Binding a Uma2 family endonuclease with a minibinder

The site on this Uma2 family endonuclease from Spirosoma posed a mixed chemical problem. Aromatic and aliphatic side chains lay beside charged loops and a strand edge with open backbone hydrogen-bonding groups, so a binder had to cover greasy surface while giving polar groups suitable partners. All structures and outcomes here came from computational prediction, and real binding may differ.

Target sequence: MGSSSLQAMLVSLIHGFLFTHIDRKQYLLATNKSGIHLDKGNNLSNDIAIFDKSSGLTLTDKYFNIPPKIAIEVDVRIEPEEFSGKESGYVYEKTERLLEFGVDTVIWITTQPKKIFVATRTSPWLTQNWDATVPVLDDVHLNLAALLTEEGIEF

Starting binder sequence: SEAQKEQLELLKIIFGSEDEEIVDATVSSANTYYSGPPVVADDGSKTVYFTDENGKENSATLKKK

This is the structural model for those sequences.
């Protein structure tokens, strides 16, 4: 299913925050369900992705063929829906595939409940509330609750 | 508690399938660290082990409905 108004707003705000704070000479920020080609018949997409330009990134009409450095997923559905509904182990499987492909950090932001899930290859995976300060890239940290408060958005 | 309920819902989102339910769990904190992949028993149930920010170990078990 497509995005809720909340999901769309969150993606926009997080993207805008990252766009203004990351070093865009070194990194490329991608959104709009950017596609990643893992291997034959195996593609993934992310709500927001940050690529390191030095990793051999080539922009084409095709899916990305290198891993993003950071992958961010927003508003994972947790309720039964009339569409392809619940993802059966989907978050775990996608996270593992992204990390195996070479992603450094995978960040999941859920809205129901309001939580953040952070996974890396080298540390235990961590769940946090929206008011946590989450390292994203270099010295850039995301505090979603603070960002929403700054924008005057109640959550 | 509401925090416990939210944490269990998140565990189901991350590790669960649509035909599974959480049957046993204790959650004492909003922040948790997962100790490793779920441990699968002979009956197919999965147990996720995690620690809270105070270092207390907890677990949650998912079983088919």

In the starting model, the 65-residue binder laid its first helix against the target's Val91, Pro113, Lys115 and Phe117, and paired its second strand with the target's Trp125 and Thr127. Each mutant was made from the best design so far, called the reference, and compared with it. Edited positions always belong to the binder.

The first mutant, Tyr34 to Met, came out ahead in the prediction. Tyrosine, on the pairing strand, had packed on the target's Trp125 and Thr127. Methionine kept the packing and backbone hydrogen bond with Trp125 but left Thr127, while the backbone of binder Ala30 switched its hydrogen bond from target Lys115 to Thr127. A slimmer, flexible side chain may have let the strand settle more comfortably. Met34 was carried forward.

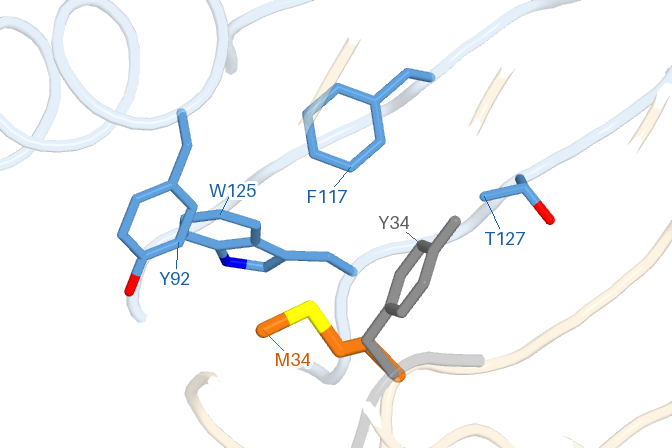
Tyr34 to Met, with the old side chain in gray, the new one in orange, and target Tyr92, Phe117, Trp125 and Thr127 in blue. Each close-up shows one of several predicted models, with close polar atoms joined by dashes; the text follows the consensus of the predictions, so the two can differ.

With Glu18 to Met, computed binding went down. This loop glutamate had no steady target contact, and methionine only grazed the target's Glu79. Binder Asn31 picked up packing on target Gln128, but Ala30 lost its bond to Thr127. The edit probably left a greasy side chain in water with little to bury against, and it was dropped.

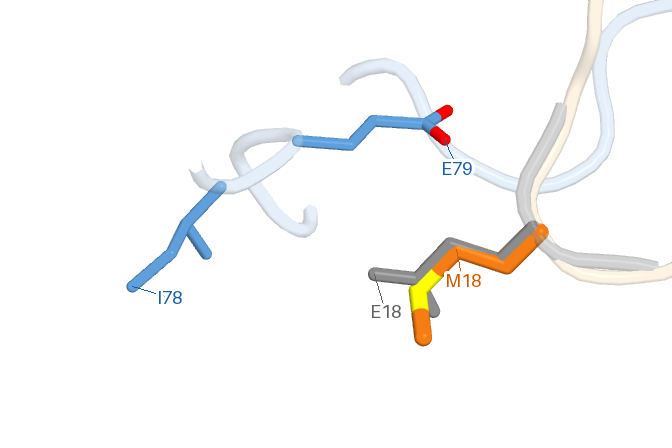
Glu18 to Met, near target Ile78 and Glu79.

Glu20 to Arg ranked far worse. Glutamate, on the first strand, had made no lasting contact, whereas arginine formed a salt bridge with the target's Glu87 and a hydrogen bond to its backbone. Binder Met34 also reached target Phe117, and Ala30 swung back from Thr127 to Lys115. These changes did not readily explain so large a fall, but they showed that a new salt bridge need not improve a design. Glu20 stayed.

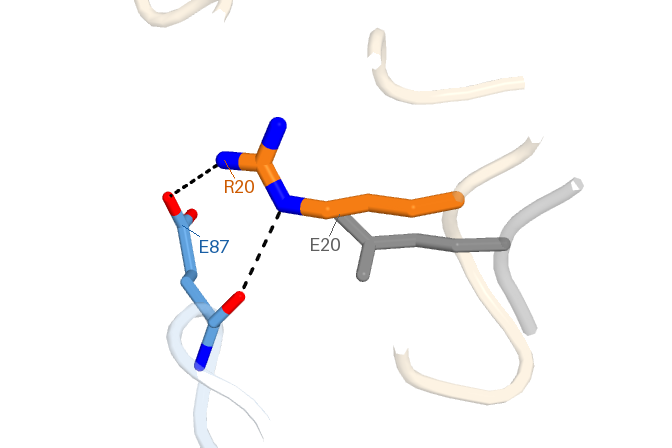
Glu20 to Arg, beside target Glu87.

Thr32 to Glu together with Pro38 to Met outperformed the reference in silico. Both lay on the second strand. Position 32 kept its backbone pairing with the target's Thr127, and a bond from the backbone replaced the one threonine's side chain had made. Methionine packed on target Tyr92, as proline had. Removing proline restores a backbone NH and might have suited the strand, but neither edit was tested alone. Both entered the reference.

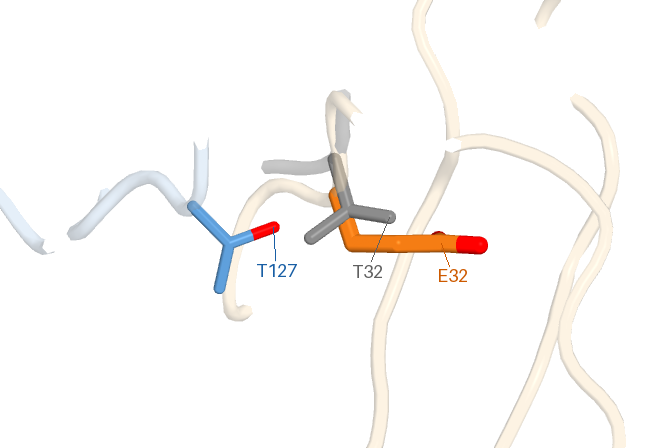
Thr32 to Glu, beside target Thr127.

Gln7 to Asn was predicted to bind far worse. In the reference, this helix glutamine hydrogen-bonded to both Lys115 and Thr127 of the target. Asparagine, the same amide on a chain one carbon shorter, held only Lys115. Reach to Thr127 therefore seemed important, although asparagine's poorer fit to helices could have contributed. Gln7 was retained.

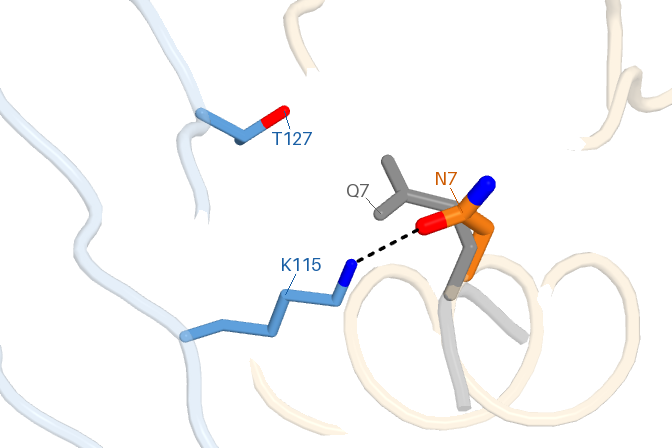
Gln7 to Asn, with target Lys115 and Thr127.

Phe15 to His came out behind in the prediction. Both residues, at the end of the helix, packed on the target's Tyr92 and made a backbone hydrogen bond with its Gly89, and binder Ile14 even added packing on Tyr92. Histidine is smaller and more polar, so it plausibly gained less from burial against the tyrosine ring. The reference kept phenylalanine.

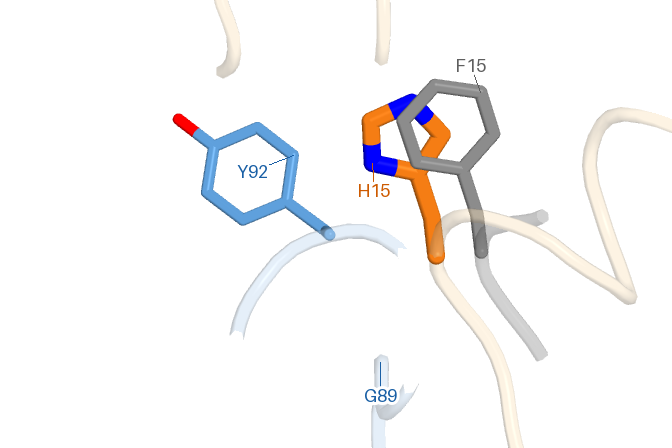
Phe15 to His, with target Gly89 and Tyr92.

Combining Glu32 to Gln with Tyr33 to Phe lowered computed binding. Glutamine preserved the backbone bonds to the target's Thr127, and phenylalanine packed on its Pro124 and Leu126 just as tyrosine had. The strand had lost a charge and a hydroxyl, but the contacts did not reveal which mattered. Neither edit was kept.

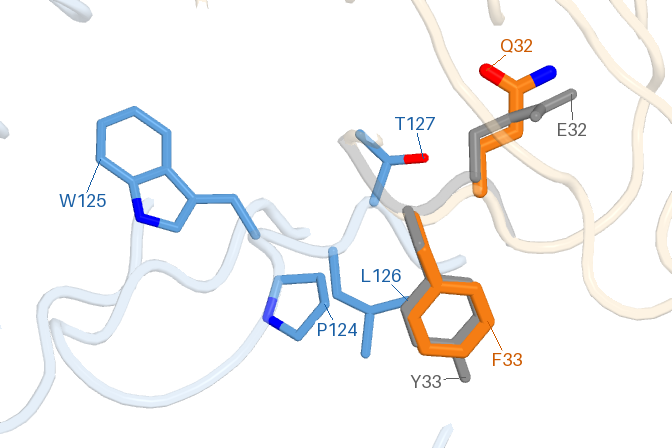
Glu32 to Gln and Tyr33 to Phe, along target Pro124, Trp125, Leu126 and Thr127.

The mutant carrying Ala30 to Ser and Lys46 to Ala ranked far worse. The backbone bond from loop position 30 to the target's Thr127 disappeared, as did the third-strand lysine's packing on target Glu87 and its hydrogen bond to that residue's backbone. The binder shifted, losing the bonds from Glu32 to target Thr127 and from Gln7 to target Lys115, while Ile14 and Met38 gained packing on target Tyr92 and Phe117, respectively. Releasing separate anchors together may have unsettled the pose, but the blame could not be divided. Both edits were discarded.

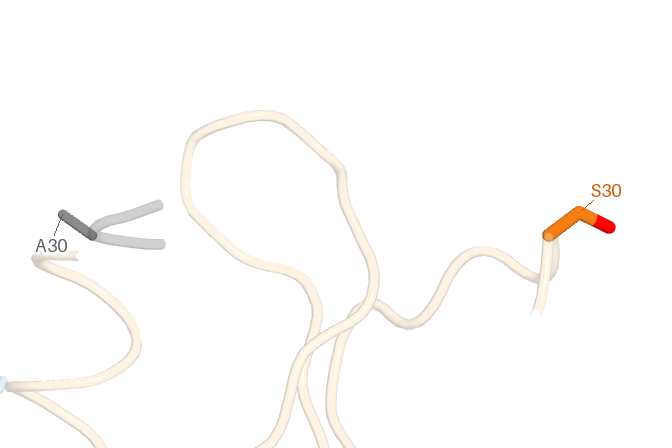
Ala30 to Ser, with the old binder laid onto the new pose and no target residue near enough to be drawn.

Glu6 to Tyr probably underperformed in silico. Either side chain packed from the helix onto the target's Pro113. Aromatic rings often stack well on proline, but this one found no additional partner, and the contacts gave no clear reason for a decline. Glu6 remained.

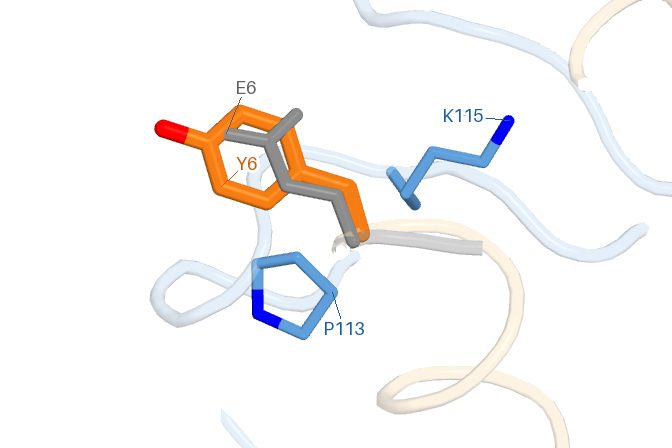
Glu6 to Tyr, near target Pro113 and Lys115.

Met34 to Ile was predicted to bind worse. Isoleucine made the same backbone bond and packing with the target's Trp125. Branched residues generally suit strands, but here methionine's flexible chain may have fitted the indole better than either stiff isoleucine or the original bulky tyrosine. Methionine stayed.

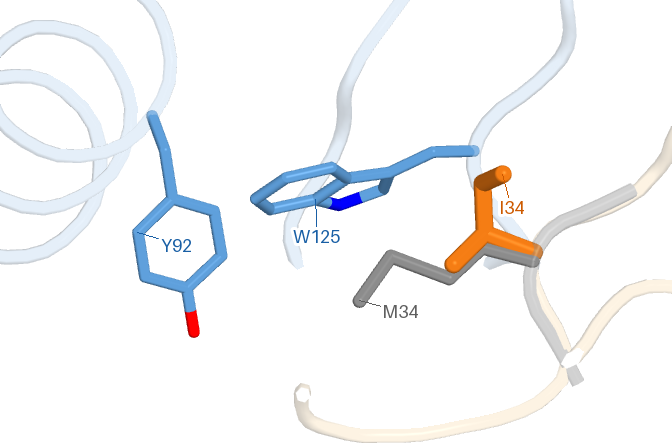
Met34 to Ile, with target Tyr92 and Trp125.

Computed binding went up with Ser35 to Leu. Serine, on the second strand, had no steady partner. Leucine packed on the target's Phe117, Trp125 and Thr127 and took up backbone pairing with Trp125, previously the role of position 34. Binder Glu32 gave up its backbone bonds to target Thr127, instead packing on Leu126 and hydrogen-bonding to Gln128. Binder Asn31 gained a bond to target Asn129, and Gln7 lost its bond to Lys115. The strand had apparently slid by one residue, and burying leucine against the aromatic patch likely paid for the rearrangement. This mutant became the reference.

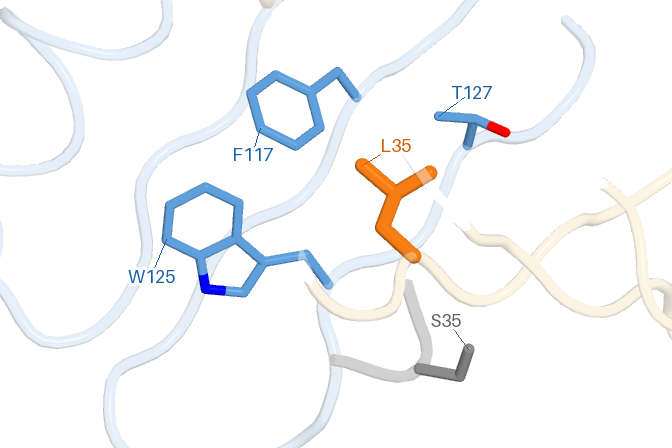
Ser35 to Leu, with the old binder laid onto the new pose, beside target Phe117, Trp125 and Thr127.

Ile14 to His, paired with Phe15 to Tyr, came out far behind in the prediction. Histidine kept isoleucine's packing on the target's Val91 and Phe117 and also touched Trp108. Tyrosine still lay on target Tyr92, and both positions kept their backbone bonds. Elsewhere, binder Ile13 left target Thr110 and Glu32 left Leu126, though Glu18 moved away from the like charge of target Glu79. Adding polar groups to a greasy contact was a likely cost, with neither edit isolated. Both were dropped.

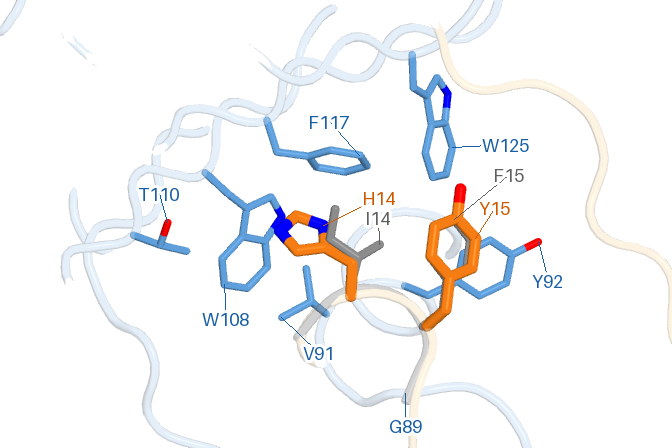
Ile14 to His and Phe15 to Tyr, among target residues including Val91, Tyr92, Trp108 and Phe117.

Glu6 to Asp ranked about level with the reference. The shorter acid still packed on the target's Pro113 and additionally touched Lys115. Taken with the tyrosine mutant, this suggested that an acid of either length suited this spot near a positive charge. Glutamate was left in place.

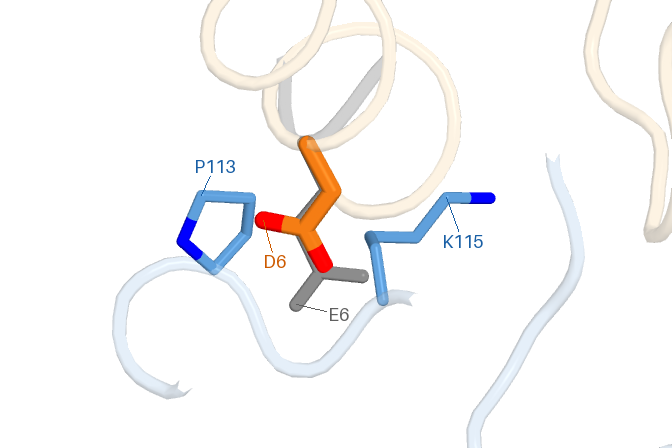
Glu6 to Asp, near target Pro113 and Lys115.

Asn31 to Asp with Leu35 to Phe underperformed in silico. Aspartate kept the loop's hydrogen bond to the target's Asn129, and phenylalanine kept leucine's contacts with Phe117, Trp125 and Thr127. Again binder Ile13 and Glu32 lost packing on target Thr110 and Leu126, and Glu18 drew away from Glu79. The larger ring may have wedged the surfaces apart, but the added charge could equally have been responsible. Neither edit was adopted.

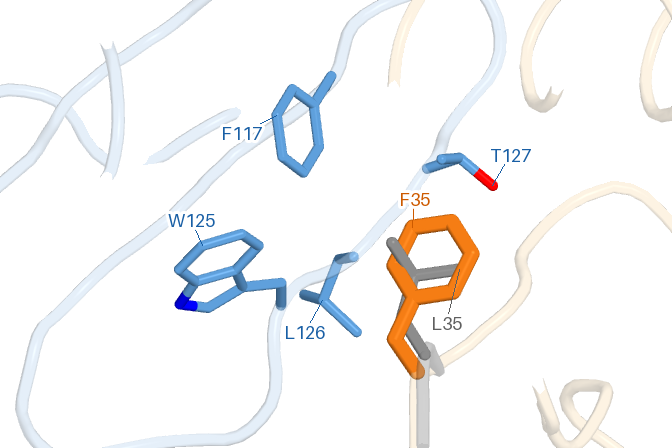
Leu35 to Phe, with target Phe117, Trp125, Leu126 and Thr127.

Ile14 to Thr sent computed binding far down. Threonine retained the packing on the target's Val91 and Phe117 and the backbone bond with Tyr92, which it now also packed on. Binder Ile13 moved from target Thr110 to Val76, and Glu18 was no longer close to Glu79. Threonine is branched like isoleucine but smaller and polar, so it presumably filled the space poorly and placed a hydroxyl among nonpolar neighbors. Isoleucine stayed.

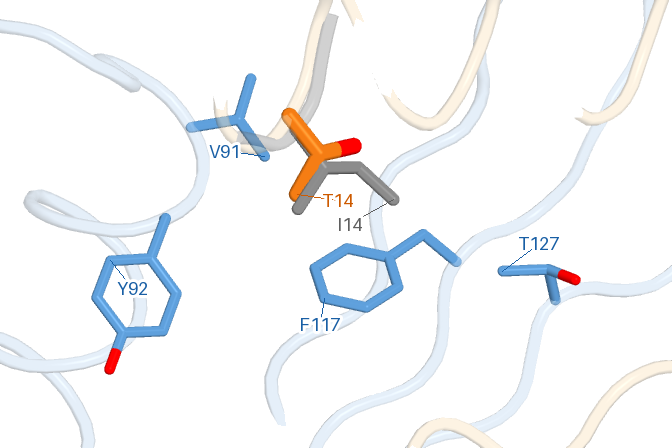
Ile14 to Thr, with target Val91, Tyr92, Phe117 and Thr127.

Ile14 to Met ranked worse. Methionine kept isoleucine's contacts and extended to the target's Thr127, while binder Glu32 lost its packing on target Leu126. The penalty was milder than with threonine, consistent with a position that wanted nonpolar character and also isoleucine's compact shape. The edit was not kept.

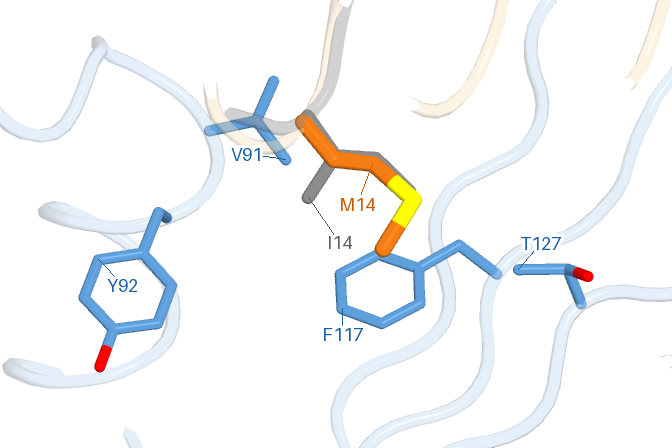
Ile14 to Met, with target Val91, Tyr92, Phe117 and Thr127.

The best design overall carried Thr32 to Glu, Tyr34 to Met, Ser35 to Leu and Pro38 to Met. It was predicted to bind far better than the start, and its interface was modelled with confidence.

Final binder sequence: SEAQKEQLELLKIIFGSEDEEIVDATVSSANEYMLGPMVVADDGSKTVYFTDENGKENSATLKKK

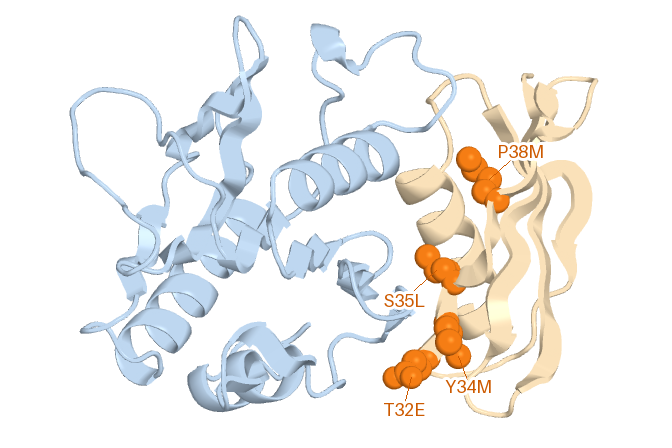
The whole final complex, with the target in pale blue, the binder in pale orange, and side chains that differ from the start as orange spheres.

The predictions favored a binder that covered the target's Val91, Tyr92, Phe117 and Trp125 with well-fitted nonpolar side chains: compact isoleucine at binder position 14, phenylalanine at 15 and leucine at 35. They also favored strand pairing along the target's edge, which in the best model joined binder Tyr33 to Thr127 and Leu35 to Trp125. Methionine was preferred at 34, though that was tested before the strand slid and placed it on target Pro124 and Leu126.

Around this core, the models favored glutamine at 7, long enough to reach target Thr127, and accepted either acid at 6. Binder Asn31, Glu32 and Lys46 supplied hydrogen bonds to target Asn129, Gln128 and the Glu87 backbone, though their individual worth was not established. The predictions argued against polar residues at 14 and 15, a shorter amide at 7, an exposed methionine at 18 and arginine at 20, even with its salt bridge.